# Side-chain mutations in a minibinder against a Shewanella algae S24 family peptidase

This site on the S24 family peptidase from Shewanella algae poses a mixed chemical problem. Nonpolar and aromatic side chains lie among charged and polar ones, spread over strands, helices and loops. A binder has to fit that uneven surface while compensating for the water it strips from any polar group it covers.

The starting design is an 85-residue helical minibinder. None of these binders has been made or assayed, so all structures and binding effects are computed predictions.

Target sequence: MEKICLTEDQPLEWLISGNDSLKEFVTIPGLELAASAGDGSYVISEDESQGIKVTKHWLHEKGLCQKSLVMIKTVGDSMLPTIPEGASIIVDTTDKLYQREGVYAIRNGEELCVKRLRYDSFEQELNIISDNPLYPIRTVKSDKLVNVCVIGRVVKLLVDI

Starting binder: SEEEEEEEEEEIEEDVALWIANFLEVHGGIAGLVRLLAKFGGDLDKLTDFMVEQYIKSNPRVKEKNIPRYREIIRRLLEEYLAQQ

Backbone model:
């Protein structure tokens, strides 16, 4: 159990004991941003009825923990073509280290934003990138990096057609 | 139950510890923390309040009832890191 399986070979224990349990579903709760209290605090509520079911197999395959995951419905077109307007995303809230480039949910005041984060270690600057080229790249310099609030890395996209 | 409360408190402490370690990794380690404290005039209460705010903004599953506990843990860990100088 102490190491990640890096090959198609799985431990026999997994194949025998976990096979039926890996077909089970778990619910990833939907995350909603609630209106702040009068003091400027921000409150986010979770609602399992607004979530999505995923298999334990998928969680195991991706090395993800159910307790770390939330689902967020996106708005706007700033991440086209990567994220279609109205798509939902699953976010791993324990994966916040943007030195690894990726798509992240971040918080800008009360507004939740989904952006590509690319860290330039030479300049010690964070580029906050909308994949839609009609939107400008925003660069956060080293003295302002502490103000960037990362909720987590996007690990799954859910699109209704 | 008492077992569920102990598991919740242990989970809170582990989550905060991981978050602070990751924060330091991104922001220049202990030296970065010292520079951030200097921006607050050396006022550890202000630094603690800032870190609590950042934790809440970055961790949407924080419940309001637990904020005093998060602050307590964050303050203790900040003191521990700063004492390593």
């Amino acid at each position: 159990m102490e190491k990640i399986c890096l090959t198609e070979d799985q431990p026999l224990e997994w194949l025998i004991s976990g096979n039926d349990s890996l077909k089970e579903f778990v619910t990833i709760p939907g995350l909603e941003l609630a209106a702040s209290a009068g003091d400027g605090s921000y409150v986010i509520s979770e609602d399992e009825s607004q979530g999505i079911k995923v298999t334990k197999h998928w969680l195991h395959e991706k090395g993800l923990c159910q307790k770390s995951l939330v689902m967020i419905k996106t708005v706007g077109d700033s991440m086209l073509p990567t994220i279609p307007e109205g798509a939902s995303i699953i976010v791993d809230t324990t994966d916040k280290l943007y030195q690894r480039e990726g798509v992240y949910a971040i918080r800008n005041g009360e507004e939740l934003c989904v952006k590509r984060l690319r860290y330039d270690s030479f300049e010690q600057e964070l580029n906050i990138i909308s994949d839609n080229p009609l939107y400008p790249i925003r660069t956060v310099k080293s003295d302002k990096l502490v103000n960037v609030c990362v909720i987590g890395r996007v690990v799954k996209l859910l699109v209704d057609i | 139950s008492e077992e569920e409360e102990e598991e919740e408190e242990e989970e809170i402490e582990e989550d905060v510890a991981l978050w602070i370690a990751n924060f330091l990794e991104v922001h220049g380690g202990i030296a970065g923390l010292v520079r951030l404290l200097a921006k607050f005039g050396g006022d550890l209460d202000k630094l603690t309040d800032f870190m609590v705010e950042q934790y809440i903004k970055s961790n949407p599953r924080v419940k309001e009832k637990n904020i005093p506990r998060y602050r307590e843990i964050i303050r203790r860990l900040l003191e521990e890191y700063l004492a390593q100088q």

Each variant carries one mutation and is compared with the parent sequence, meaning the best design up to that point.

## Valine 26 to threonine

In this model, changing valine 26 to threonine renders the binder much less sticky toward the target. Val26, in the binder's first helix, rests against target Tyr98, whereas the variant has no reliable bound arrangement. Threonine keeps the branched shape but swaps a methyl for a hydroxyl, which may be poorly placed to find a partner. Valine stays.

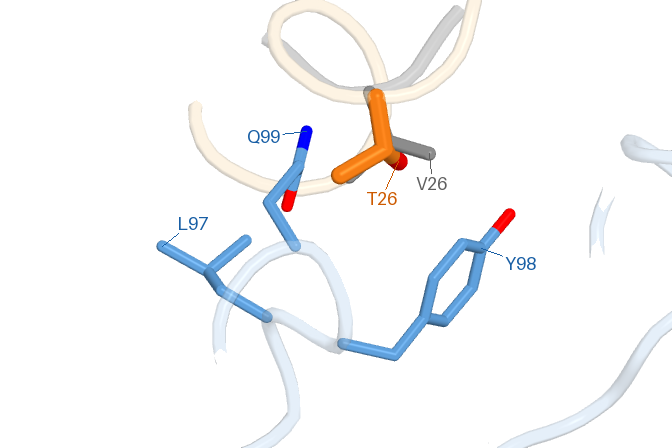
Valine 26 to threonine, laid onto the parent's pose, with the old side chain gray, the new one orange and target Leu97, Tyr98 and Gln99 blue. The close-ups each come from a single predicted structure, whose polar contacts are dashed; the discussion ignores those that don't recur across predictions.

## Arginine 61 to phenylalanine

Where arginine 61 is changed to phenylalanine, predicted affinity climbs. In a loop of the binder, Arg61 forms a salt bridge with target Glu46, hydrogen bonds to the backbone of Lys67 and touches Val70. Phe61 gives up those polar links and settles against target Ile44, Ser68, Val70 and Thr93.

Nearby, binder Pro60 gains contact with target Tyr42 and Thr93, while binder Lys57 leaves target Cys149 and bonds through its own backbone to Tyr42. A flat, nonpolar ring probably fills this patch well enough to outweigh the lost salt bridge. Phe61 is carried forward.

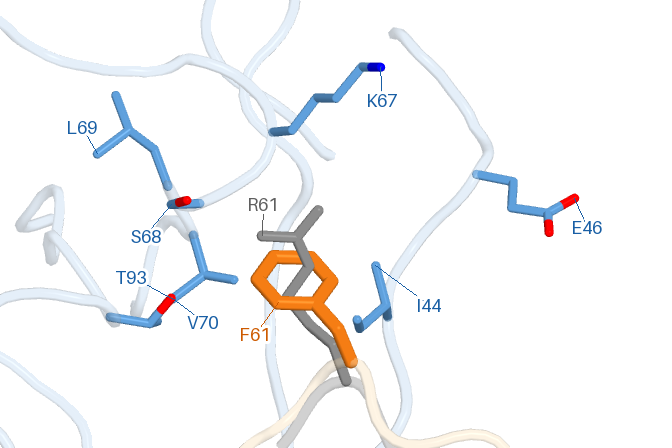
Arginine 61 to phenylalanine, with target Ile44, Glu46, Lys67, Ser68, Val70 and Thr93.

## Phenylalanine 61 to aspartate

Compared with the parent sequence, phenylalanine 61 to aspartate is predicted to reduce affinity sharply. The ring that covers target Ile44 and Val70 is gone, and the binder cannot be placed with confidence. A short carboxylate is costly to remove from water and likely offers little to these nonpolar neighbors. The mutation is dropped.

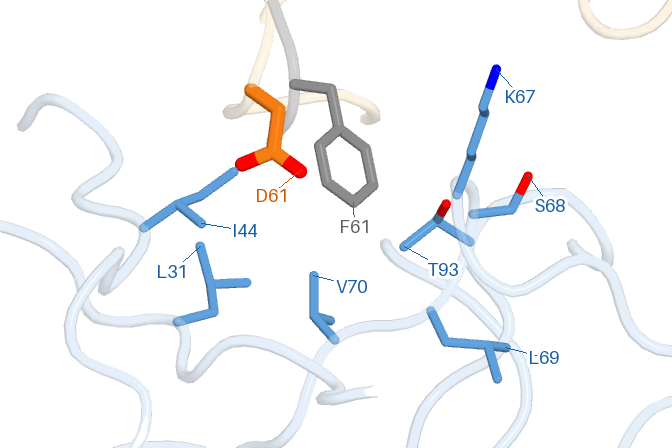
Phenylalanine 61 to aspartate, overlaid on the parent's pose near target Ile44, Ser68, Val70 and Thr93.

## Phenylalanine 23 to isoleucine

The affinity of the phenylalanine 23 to isoleucine variant is estimated to be lower than that of the parent sequence. Phe23 reaches from the first helix to target Val146, while Ile23 makes no lasting contact. Binder His27 and Gln54 gain hydrogen bonds to the Val146 backbone, and binder Glu25 meets target Gln99, without making up the difference. The cost may lie in the ring's lost bulk or in how a beta-branched residue sits in the helix. Phe23 is retained.

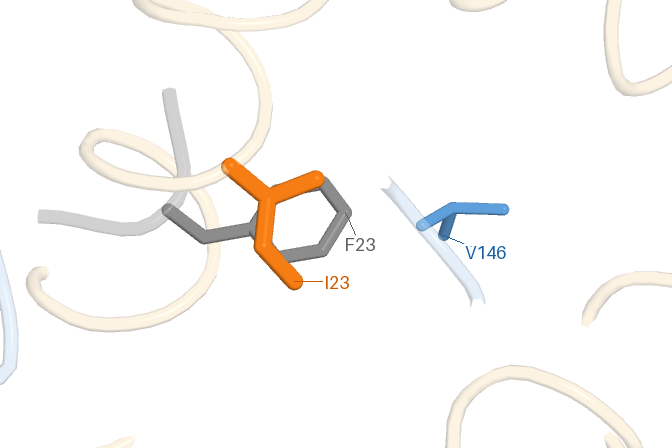
Phenylalanine 23 to isoleucine, beside target Val146.

## Asparagine 59 to tyrosine

As modelled, asparagine 59 to tyrosine leaves the binder far less sticky toward the target. This loop position only grazes target Tyr42 as asparagine, and only grazes Thr93 as tyrosine. Binder Pro60 loses target Ile151, and binder Lys57 picks up target Arg107. These small shifts do not explain so large a loss, though asparagine may help shape the loop. The parent keeps Asn59.

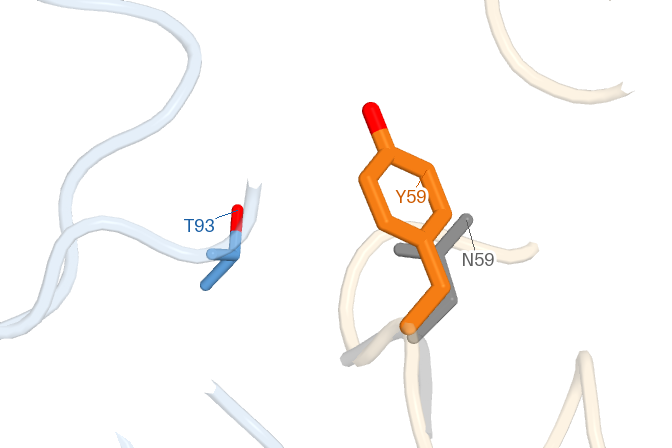
Asparagine 59 to tyrosine, beside target Thr93.

## Phenylalanine 61 to isoleucine

When phenylalanine 61 is mutated to isoleucine, computed affinity falls steeply. The parent's ring lies against target Ile44, Ser68, Val70 and Thr93, but no trustworthy complex emerges for the variant. Isoleucine is also hydrophobic, which suggests that reach and shape matter here as well as greasiness. Phe61 remains.

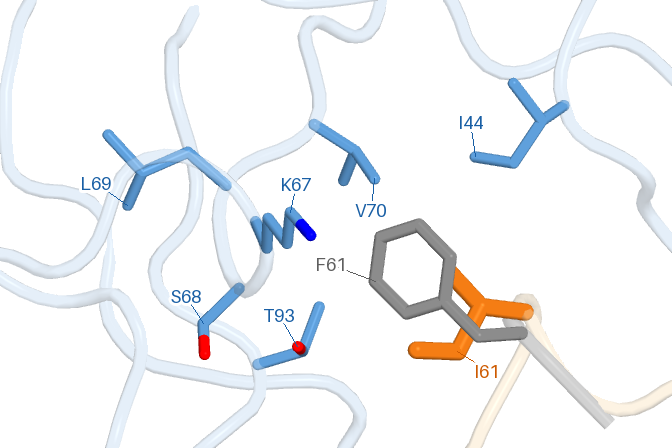
Phenylalanine 61 to isoleucine, among target Ile44, Ser68, Val70 and Thr93.

## Valine 26 to tyrosine

Valine 26 to tyrosine is predicted to weaken binding greatly relative to the parent sequence. In the current parent, Val26 touches target Leu97 and Tyr98; with tyrosine, the binder's placement becomes uncertain. The large phenolic side chain may not fit where the helix passes close to this target loop. The variant is set aside.

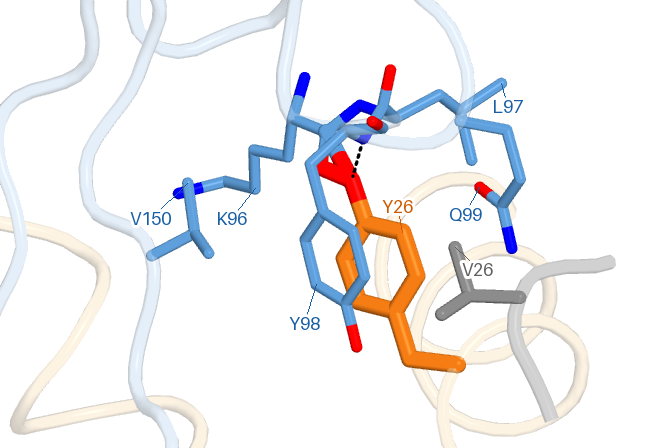
Valine 26 to tyrosine, with target Lys96, Leu97, Tyr98, Gln99 and Val150.

## Asparagine 22 to valine

For the asparagine 22 to valine variant, estimated affinity is far below that of the parent sequence. Asn22, on the first helix, lies against target Leu97, and the variant finds no dependable docking geometry. Although valine might seem a natural partner for leucine, it removes a polar amide and branches close to the helix backbone, and either could be responsible. The mutation is not kept.

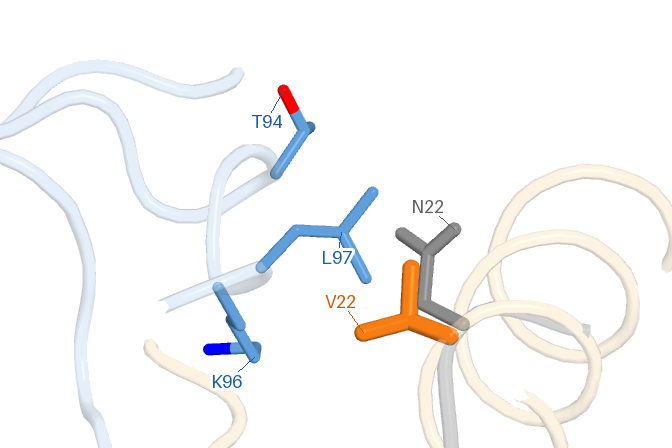
Asparagine 22 to valine, superimposed on the parent's pose beside target Thr94, Lys96 and Leu97.

## Phenylalanine 61 to histidine

In the calculation, phenylalanine 61 to histidine makes the binder much less sticky toward the target. No convincing bound structure replaces the parent's fit against target Ile44, Ser68, Val70 and Thr93. Histidine is flat and aromatic but smaller and more polar, so a ring alone is apparently not enough. Phenylalanine stays in place.

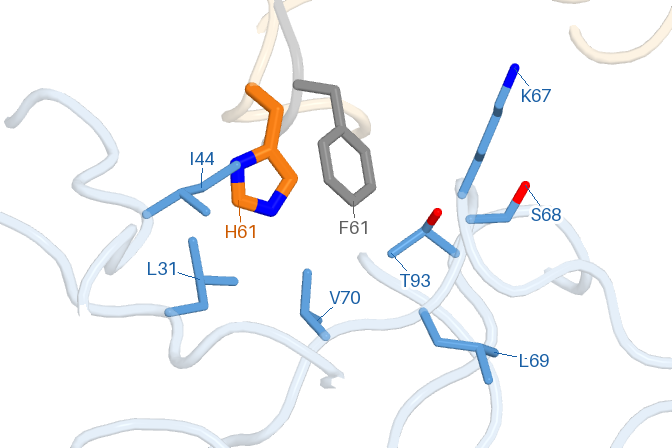
Phenylalanine 61 to histidine, laid onto the parent's pose near target Ile44, Ser68, Val70 and Thr93.

## Glutamate 25 to methionine

Where glutamate 25 is changed to methionine, predicted affinity is preserved. Glu25, in the first helix, brushes target Leu97 and Gln99, while Met25 leans more fully on Leu97. The added nonpolar contact brings no clear benefit, perhaps because it lies at the rim of the interface. The parent keeps Glu25.

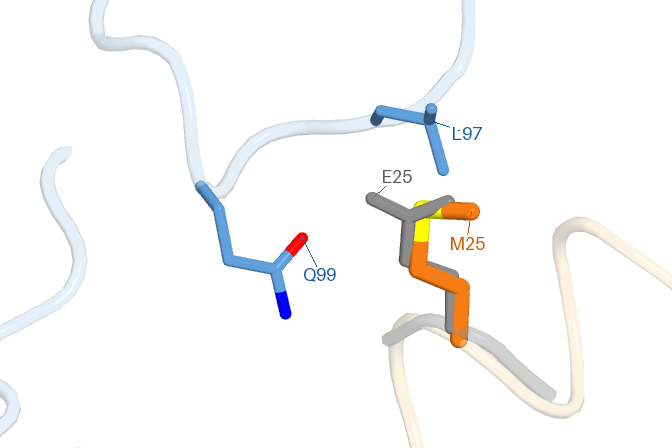
Glutamate 25 to methionine, with target Leu97 and Gln99.

## Asparagine 22 to glutamine

Compared with the parent sequence, asparagine 22 to glutamine is predicted to enhance affinity. Gln22 keeps the contact with target Leu97 and adds hydrogen bonds to the backbone of Thr94 and Lys96. The extra methylene appears to bring the amide within reach of the target loop's main chain, which valine could not bond to at all.

Binder Ser58 also gains packing against target Lys96, as does binder Phe61 against target Lys67. Binder Phe23 loses its contact with target Val146, so that contact is apparently dispensable in itself. Gln22 joins Phe61 in the parent sequence.

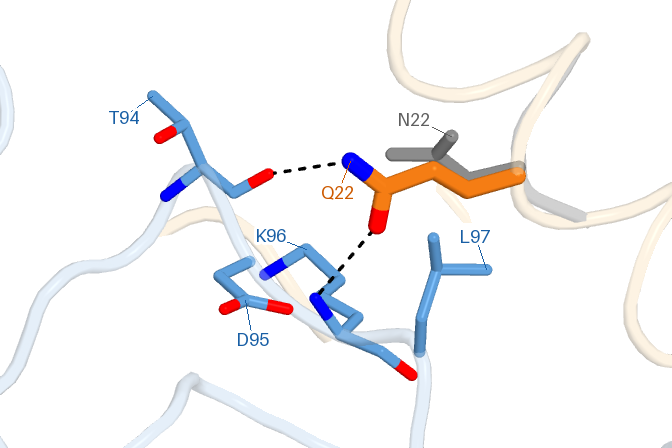
Asparagine 22 to glutamine, alongside target Thr94, Asp95, Lys96 and Leu97.

## Glutamate 4 to alanine

The glutamate 4 to alanine variant has an estimated affinity close to that of the parent sequence. Neither side chain, near the start of the first helix, holds a steady contact with the target. Elsewhere, binder Phe23 regains target Val146 and binder Lys39 bonds to the backbone of target Asp143, with no evident net effect. Glu4 is retained.

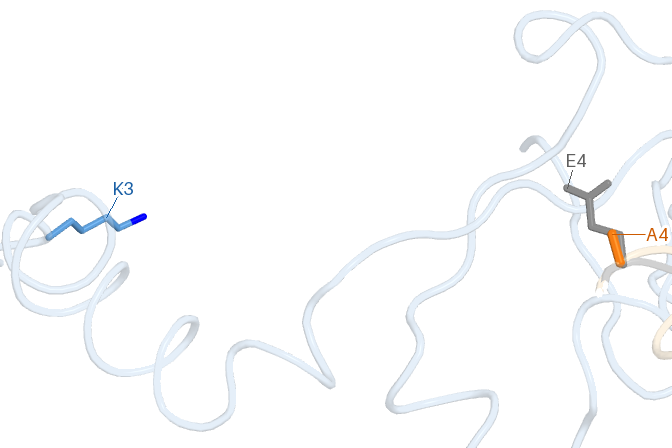
Glutamate 4 to alanine, with target Lys3.

## Glutamine 22 to phenylalanine

In this model, glutamine 22 to phenylalanine renders the binder far less sticky toward the target. Phe22 lies against target Lys96 and Leu97 but cannot make glutamine's hydrogen bonds to the Thr94 and Lys96 backbone. Other binder residues also lose ground: Glu25 its backbone bond to target Gln99, Val26 its contact with target Leu97, and Ser58 its packing against target Lys96. The ring probably covers polar groups without satisfying them and nudges its neighbors away. Gln22 stays.

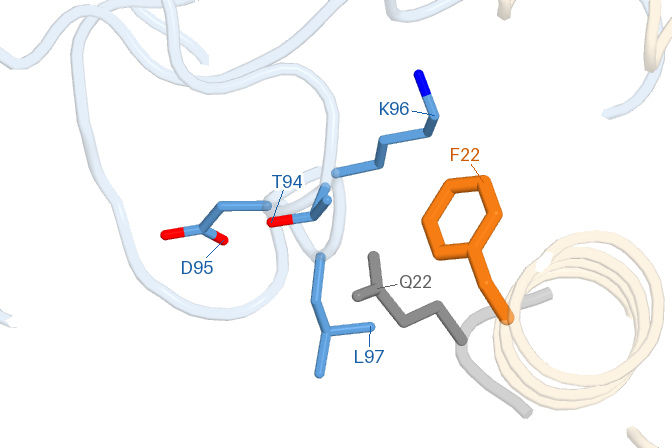
Glutamine 22 to phenylalanine, alongside target Thr94, Asp95, Lys96 and Leu97.

## Glutamate 11 to lysine

With glutamate 11 changed to lysine, computed affinity holds about level. Glu11, on the first helix, forms a salt bridge with target Lys67, whereas Lys11 only skims Lys67 and Ser68. Binder Phe61 loses touch with target Lys67, and binder Phe23 and Leu36 gain contact with target Val146. Either those gains compensate, or the salt bridge is worth little, as is common for ion pairs exposed to water. The parent is unchanged.

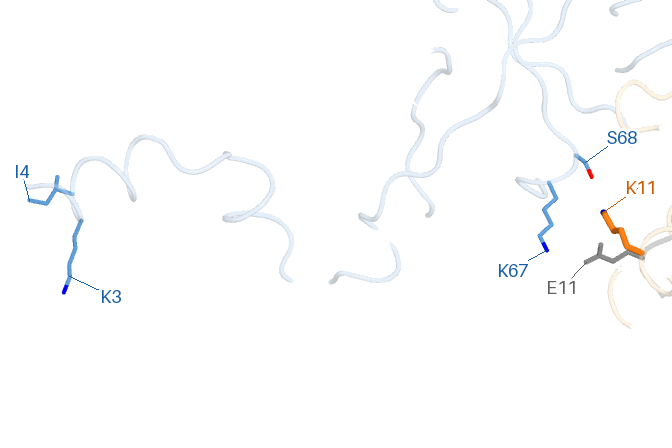
Glutamate 11 to lysine, near target Lys3, Ile4, Lys67 and Ser68.

## Phenylalanine 61 to proline

Phenylalanine 61 to proline is predicted to cut affinity severely relative to the parent sequence. Phe61 contacts target Ile44, Lys67, Ser68, Val70 and Thr93, but Pro61 has no stable partner and the binder docks differently. Proline lacks the reach of the phenyl ring and, directly after binder Pro60, probably constrains the loop as well. The mutation is discarded.

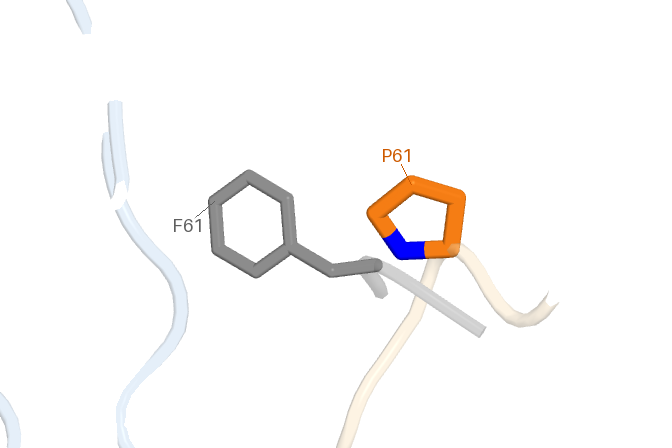
Phenylalanine 61 to proline, with the parent binder laid onto the new pose and no target residue close enough to draw.

## Valine 26 to asparagine

The valine 26 to asparagine variant's affinity is estimated to be higher than that of the parent sequence. Like valine, Asn26 sits against target Leu97 and Tyr98. It also hydrogen bonds to the backbone of target Lys96 and Tyr98, and its own backbone bonds to Tyr98. Binder Gln22 gains packing against target Lys96, and binder His27 gains a bond to the backbone of target Leu145.

A compact amide, able both to donate and to accept hydrogen bonds, seems to match this loop in a way that the hydroxyls of threonine and tyrosine do not. Asn26 is carried forward.

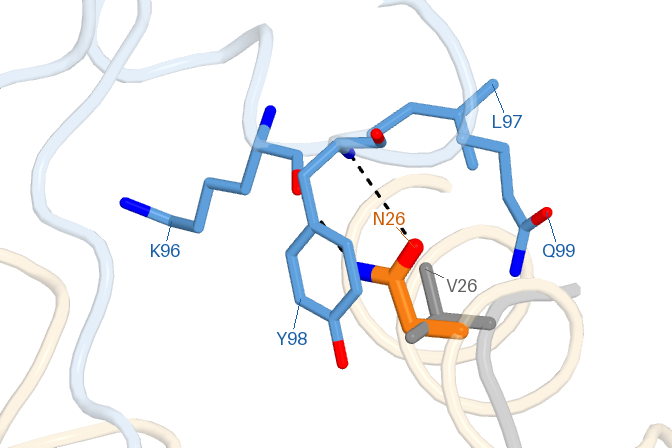
Valine 26 to asparagine, with target Lys96, Leu97, Tyr98 and Gln99.

## Glutamate 25 to threonine

As modelled, glutamate 25 to threonine leaves the binder about as sticky toward the target as before. Both residues touch target Leu97 and bond through their own backbone to target Gln99, an interaction that needs no particular side chain. Binder Gln22 loses its packing against target Lys96 at no apparent cost. Glu25 stays.

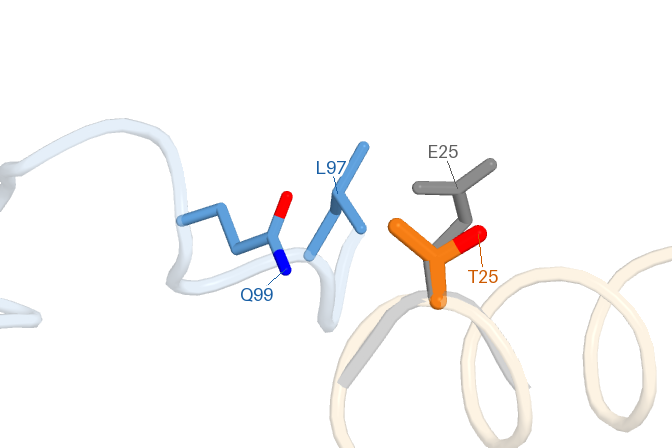
Glutamate 25 to threonine, with target Leu97 and Gln99.

## The resulting design

The best design overall combines arginine 61 to phenylalanine, asparagine 22 to glutamine and valine 26 to asparagine. It is predicted to bind far better than the starting design, and its interface is modelled with confidence.

Final binder: SEEEEEEEEEEIEEDVALWIAQFLENHGGIAGLVRLLAKFGGDLDKLTDFMVEQYIKSNPFVKEKNIPRYREIIRRLLEEYLAQQ

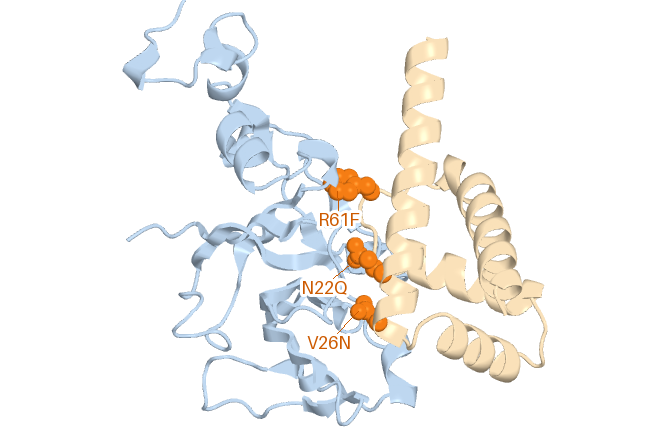
The whole final complex, with the target pale blue, the binder pale orange and the side chains that differ from the start as orange spheres.

## What this target wants from a binder

The predictions favor different chemistry in two regions. Along the target loop from Thr94 to Gln99, they favor amides of suitable length on the binder's first helix: Gln22 and Asn26 bond to the target's main chain while resting against its Leu97. Valine or phenylalanine at binder position 22, and threonine or tyrosine at 26, are strongly disfavored.

At the patch formed by target Ile44, Ser68, Val70 and Thr93, they favor a large, flat, nonpolar side chain at binder position 61. Phenylalanine does better than arginine, and far better than aspartate, isoleucine, histidine or proline.

Binder Trp19, His27, Phe50 and Pro60 supply supporting contacts, though no variant tests them. Binder Phe23 and Asn59 look worth keeping despite little direct contact, since the one replacement tried at each lowers predicted affinity. The mutations tried at binder positions 4, 11 and 25 make little difference. Overall, the predictions favor well-placed hydrogen bonds to the target backbone and a closely fitted aromatic ring over salt bridges or simple added bulk.